The target is deoxyuridine 5'-triphosphate nucleotidohydrolase from Rhodopseudomonas palustris.

Target sequence: MTVAISAAVQQLPHGQGLALPAYQSAHAAGLDLLAAVAPDAPLVLAPGTYALVPTGLTLALPPGYEAQVRPRSGLAARHGVTVLNAPGTIDADYRGEIGVLLINHGSQPFTVRRGERIAQMVVARVARVDLTVAASLETTERGSGGFGSTGR

Starting minibinder sequence: GEEQLRREKEYVYRVLDAIAQAKSPKEVLAILDRALAGLGPGDKYARYFIEYLRRALPHYKDPEEAKEYARYSRQTAEQVFQAILAR

Predicted starting complex, target first:
């Protein structure tokens, strides 16, 4: 069975008062990230623009894990607002603030208010790979042709 | 190109160093305002990062907390600019 891992989180002063990231349901893959902008200074994201939005959080993942910052489907579907560099990767040794690079692909301005759920964060195990150079690669059951080759 | 991005990165680091030496919240905001005023039209990534700092730092009434945030932000800046430079 899958065992939850432990990771330390620090809430920076501008994030204090916001809920910590939590899964919204027993089956959710990701934790909601909240915008840590000032209550009296919301971010207005004009159509076609993007901005880095603070979350007020830093994270210490154990070795062998990463976090990915992914769009929320609701923002994308209703407003055309998404994460520009999705997925944004957070390495286990990164200790900077988690920032969300939001882009508005919609036709209307979108206002990011304090506490807005602007992205989700998915924590996943990451394998290390040692690459070995080969003169050729054997074909697979999918086909000797692969993408763009003449093999069948 | 790449040289412009490195100049922008160095500019951001200078701003973070200045914030780390600030003695009051008013000084921090003044540093950010001067930094924004000093950017040209081609300094797109520096502008976005300094604006990001400005979204957080008005919460800070304690200069030591602002200094600590500048320290965290150095890692954020490194990640952002490294990703841009590496393509």

All structures and outcomes here are computed predictions, untested by experiment.

Problem. State whether T76E with Q79Y, made in the starting binder, is predicted to be favourable or unfavourable for binding.

Solution. Strongly unfavourable. In the parent's helix 4, Thr76 hydrogen-bonds to target Tyr94 and the Glu97 backbone, while Gln79 bonds to the target's Thr89 backbone and rests against Tyr94. The mutant cannot be placed reliably. Disruption of this polar network is plausible, but neither mutation can be singled out.

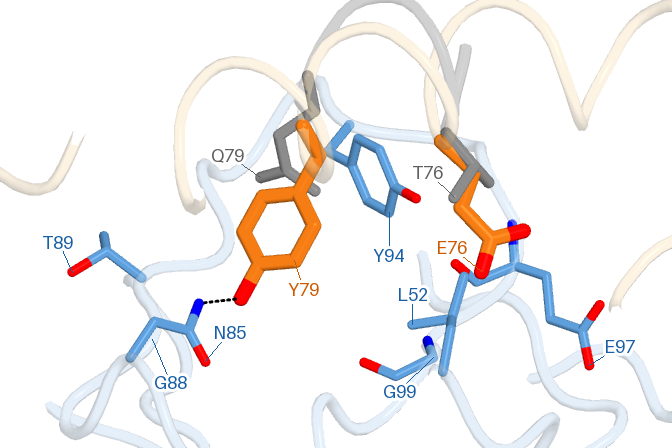
T76E and Q79Y near target Thr89, Tyr94 and Glu97, with old side chains gray, new ones orange and target residues blue. Each close-up shows one of several predicted models, with close polar atoms joined by dashes; the discussion ignores those that don't recur across predictions.

Problem. Does Y52V with Q75K compromise predicted binding relative to the parent?

Solution. Yes, severely. Binder Tyr52, in helix 3, covers target Leu52, Val53 and Pro54 and hydrogen-bonds to Glu97. Binder Gln75 bonds to the target backbone at Arg95 and Gly96. No dependable complex emerges for the mutant. Valine may be too short, lysine may repel Arg95, or both.

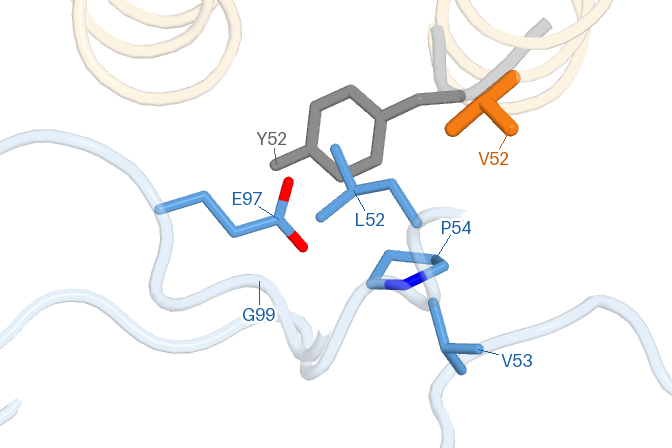
Y52V beside target Leu52, Val53, Pro54 and Glu97.

Problem. Summarise the expected binding consequence of Y69T.

Solution. Reduced binding. In helix 4, binder Tyr69 lies against target Leu12, His14 and Glu97, hydrogen-bonding to the last. The mutant's placement is uncertain, but threonine probably cannot span these residues.

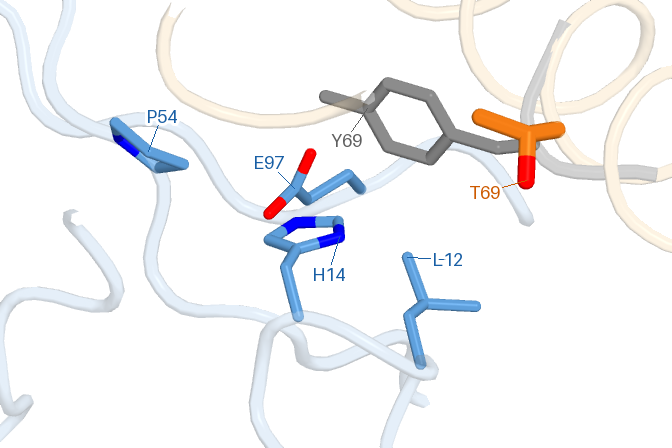
Y69T near target Leu12, His14 and Glu97.

Problem. Does Y45D with H59F improve complementarity at the interface?

Solution. Yes, predicted binding improves. Both mutations lie in helix 3. Binder Tyr45 only grazes target Tyr50, whereas aspartate hydrogen-bonds to it. Binder His59 touches target Ala38, whereas the larger, less polar phenylalanine also reaches Pro13, His14 and Arg114. Either mutation could supply the gain, which comes despite binder Tyr52 and Arg55 giving up some contacts. This mutant becomes the parent.

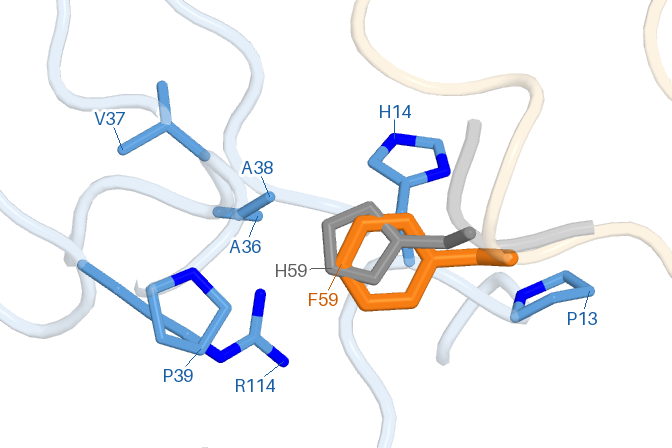
H59F among target Pro13, His14, Ala38 and Arg114.

Problem. Does the Y60E mutant lose affinity for the target?

Solution. Yes, a large loss is predicted. Tyr60, in a binder loop, sits against target Pro13 and His14 and hydrogen-bonds to the histidine. Glutamate makes no lasting contact, and the binder shifts, losing its Asp45 bond to target Tyr50 while making some new contacts elsewhere. The ring appears to help anchor the binder's orientation.

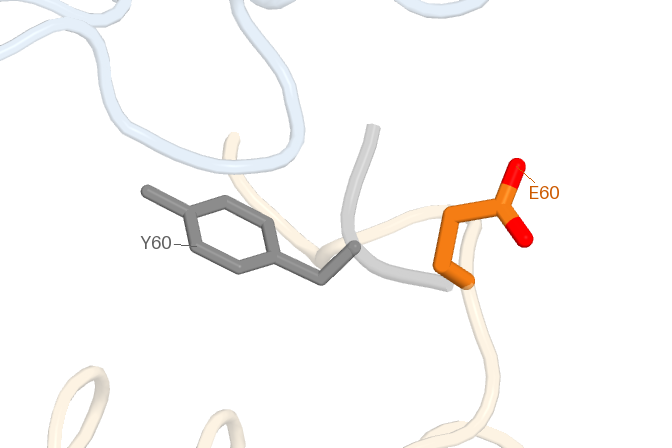
Y60E, with the parent binder superimposed on the mutant's pose.

Problem. Tighter or looser binding after T76Y?

Solution. Looser, by prediction. The new tyrosine touches target Leu52 and Gly99 but forfeits threonine's hydrogen bonds to Tyr94 and the Glu97 backbone. Added bulk seems a poor exchange for those polar links.

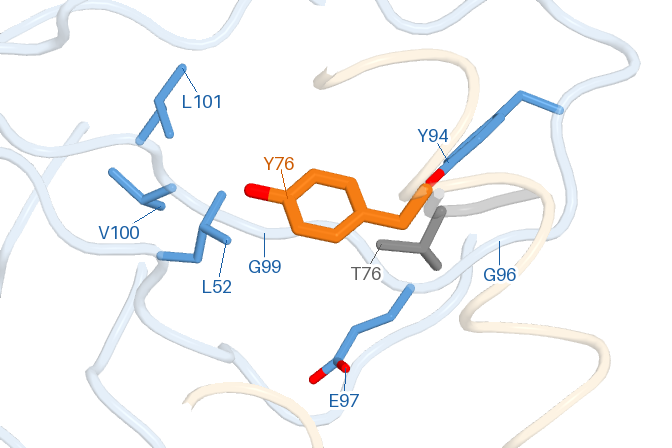
T76Y near target Leu52, Tyr94, Glu97 and Gly99.

Problem. State whether Q75W is favourable or unfavourable for modelled binding.

Solution. Unfavourable. Tryptophan lies along target Tyr94, Arg95 and Gly96, but the parent's hydrogen bonds to the Arg95 and Gly96 backbone disappear. This target loop probably prefers a polar partner for its backbone to a broad ring.

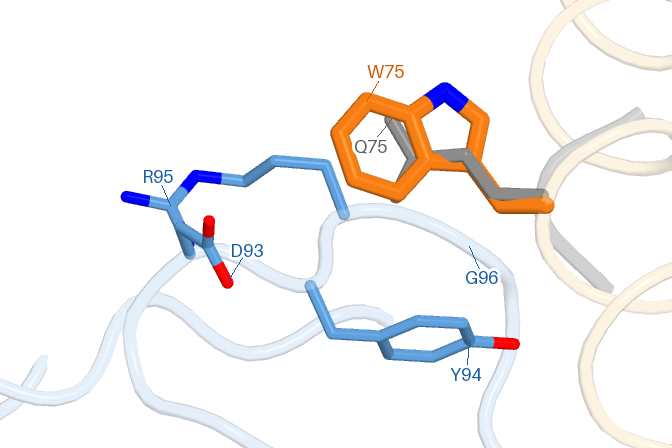
Q75W beside target Tyr94, Arg95 and Gly96.

Problem. Does A56H with T76I compromise predicted binding relative to the parent?

Solution. Yes, greatly. Binder Ala56, in helix 3, sits against target His14, where histidine might crowd the interface. At binder position 76, isoleucine lacks threonine's hydrogen-bonding hydroxyl. Without a trustworthy structure for the mutant, both explanations are tentative and their shares unknown.

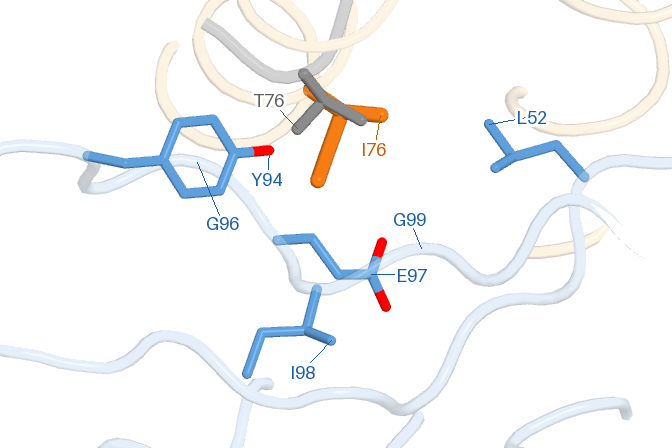
T76I near target Tyr94 and Glu97, with the mutant superimposed on the parent's pose.

Problem. Summarise the expected binding consequence of T76E alone.

Solution. Reduced binding. Glutamate finds a hydrogen bond to the target's Gly99 backbone, but loses those made by threonine and brings its negative charge close to target Glu97. Repulsion likely adds to the cost.

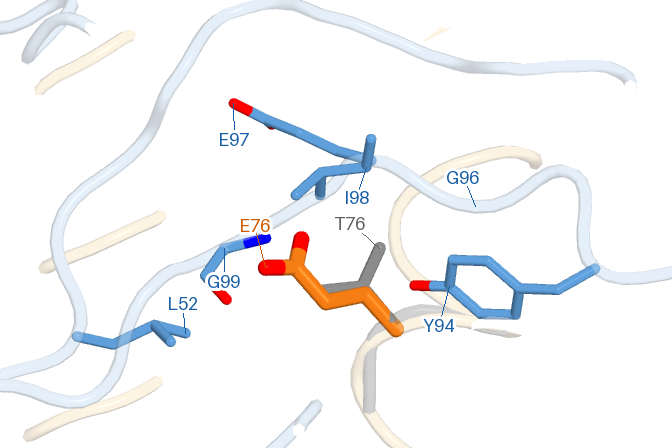
T76E near target Tyr94, Glu97 and Gly99.

Problem. Does D45M improve complementarity at the interface?

Solution. No, computed binding worsens. Methionine merely brushes target Tyr50, whose hydroxyl is a natural partner for aspartate, and the hydrogen bond is gone. Binder Val80 and Ala83 also lose touch with target Leu52 and Asn85, respectively. This suggests that the parent's Asp45 contributes in its own right.

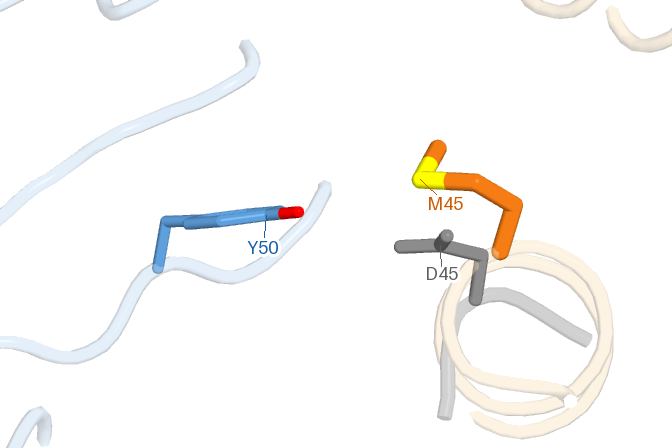
D45M beside target Tyr50.

Problem. Does the mutant combining Y52L and T76I lose affinity for the target?

Solution. Yes, predicted affinity falls sharply. In the parent, Tyr52 hydrogen-bonds to target Glu97, and Thr76 to its backbone and to Tyr94. Neither replacement side chain can do so, which may explain the fall. However, the mutant has no convincing docked arrangement, and the mutations' effects cannot be separated.

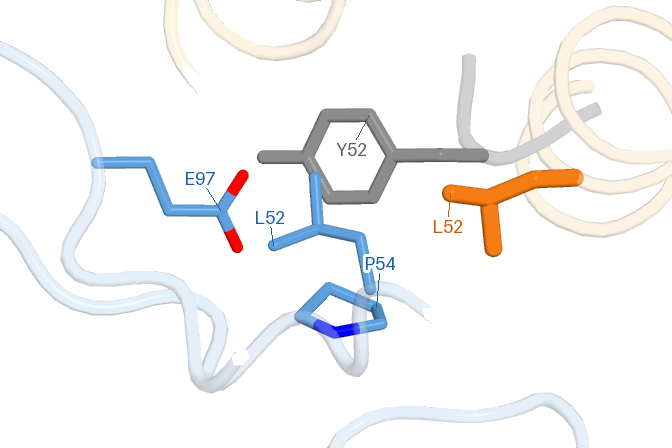
Y52L near target Leu52, Pro54 and Glu97.

Problem. Tighter or looser binding after V80F?

Solution. Tighter, by prediction. Binder Val80, in helix 4, touches target Leu52, and phenylalanine extends to Leu101 as well. The ring probably covers these hydrophobic strand residues more fully. Binder Arg87 also gains a hydrogen bond to target Tyr50. This mutant becomes the parent.

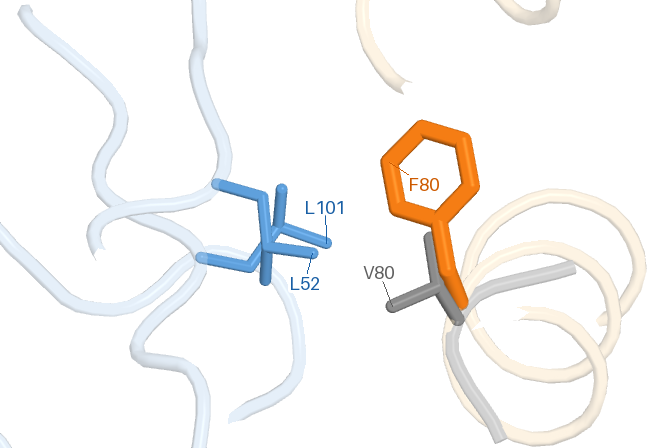
V80F beside target Leu52 and Leu101.

Problem. State whether Y48V is favourable or unfavourable for modelled binding.

Solution. Favourable. Binder Tyr48, in helix 3, leans on target Tyr50. Valine keeps that contact and adds Ala51, so a compact side chain may nestle better against this strand. Y48V is carried forward in the new parent.

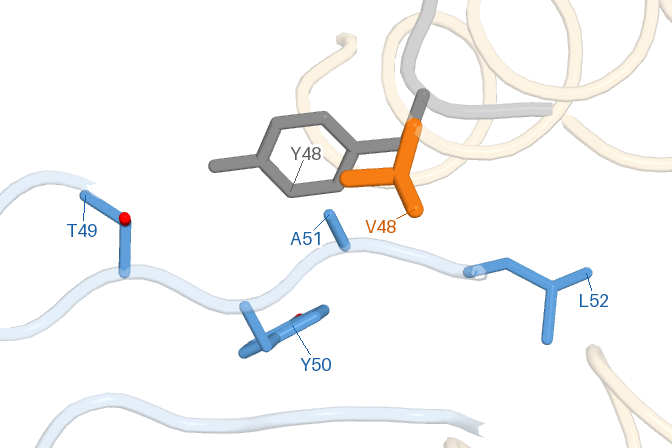
Y48V beside target Tyr50 and Ala51.

Problem. Does Q75E compromise predicted binding relative to the parent?

Solution. No, it roughly matches it. Glutamate still rests against target Tyr94 and Arg95 and bonds to the Arg95 backbone, though the bond to Gly96 is lost. Attraction to the arginine may compensate. The parent keeps Gln75.

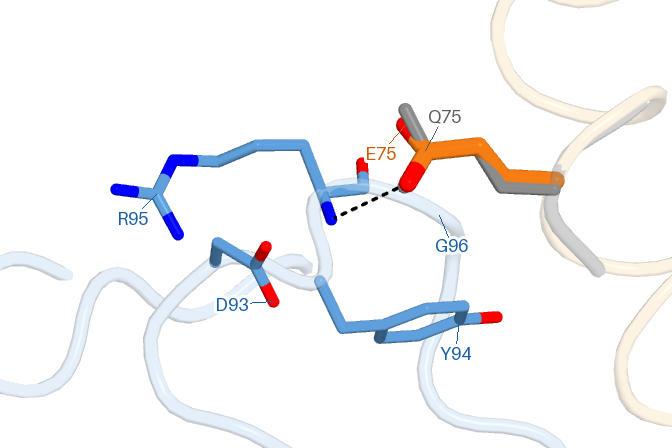
Q75E beside target Tyr94, Arg95 and Gly96.

Problem. Summarise the expected binding consequence of T76N.

Solution. Essentially unaltered binding. Asparagine preserves the hydrogen bonds to target Tyr94 and the Glu97 backbone, which tyrosine and glutamate both lose. The position apparently suits a small, neutral, polar side chain. The parent keeps Thr76.

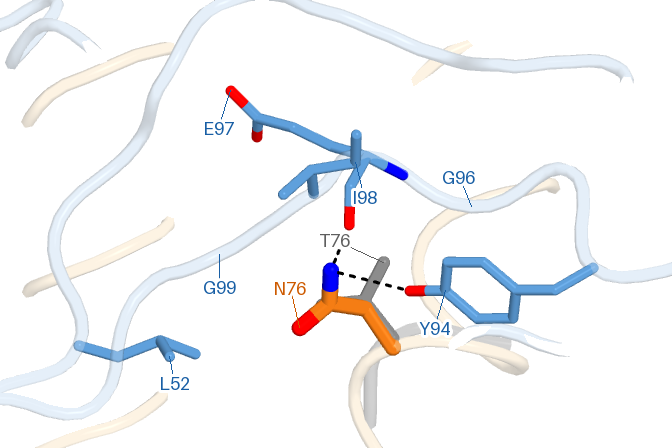
T76N near target Tyr94 and Glu97.

Problem. Does Y52W improve complementarity at the interface?

Solution. No, computed binding is about the same. Tryptophan retains contact with target Leu52, Pro54 and Glu97 and adds Val53, but drops the hydrogen bond to Glu97. Wider coverage may offset that loss, or the bond may matter less than the aromatic ring. The parent keeps Tyr52.

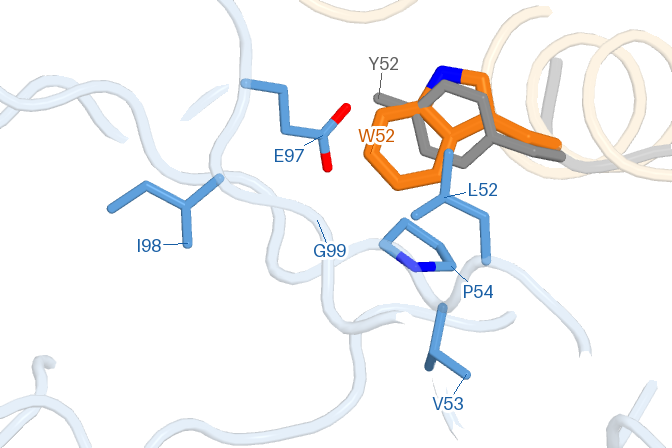
Y52W beside target Leu52, Val53, Pro54 and Glu97.

The best design overall carries Y45D, Y48V, H59F and V80F. Its interface is modelled with confidence, and it is predicted to bind far better than the starting binder.

Final sequence: GEEQLRREKEYVYRVLDAIAQAKSPKEVLAILDRALAGLGPGDKDARVFIEYLRRALPFYKDPEEAKEYARYSRQTAEQFFQAILAR

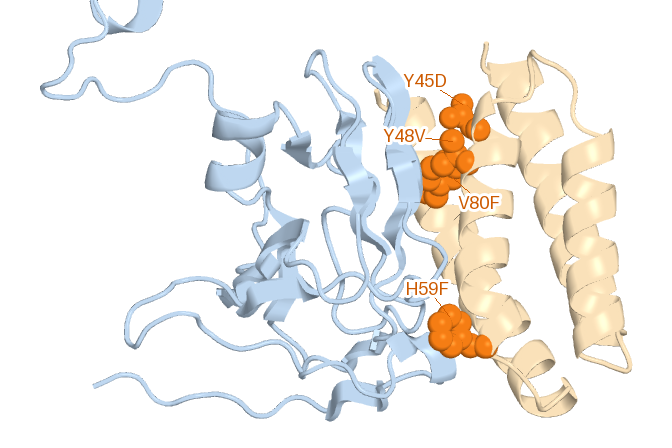
The final complex, with the target pale blue, the binder pale orange and side chains that differ from the start as orange spheres.

Against this target, the predictions favour aromatic packing combined with well-placed hydrogen bonds. Binder Phe59, Tyr60 and Tyr69 gather around target His14. The target's strands are best met by an aromatic ring at binder position 52, phenylalanine at 80, compact valine at 48 and aspartate at 45 to bond with target Tyr50. The target stretch from Tyr94 to Glu97 prefers polar partners: glutamine or glutamate at binder position 75, and threonine or asparagine at 76.

In the binder, the predictions discourage trading the rings at 60 and 69 for smaller polar side chains, exchanging hydrogen bonds for hydrophobic bulk at 45, 75 or 76, and placing a negative charge at 76 beside target Glu97. Keeping binder Ala56 and Gln79 and avoiding aliphatic residues at 52 also looks prudent, although that evidence comes only from paired mutations.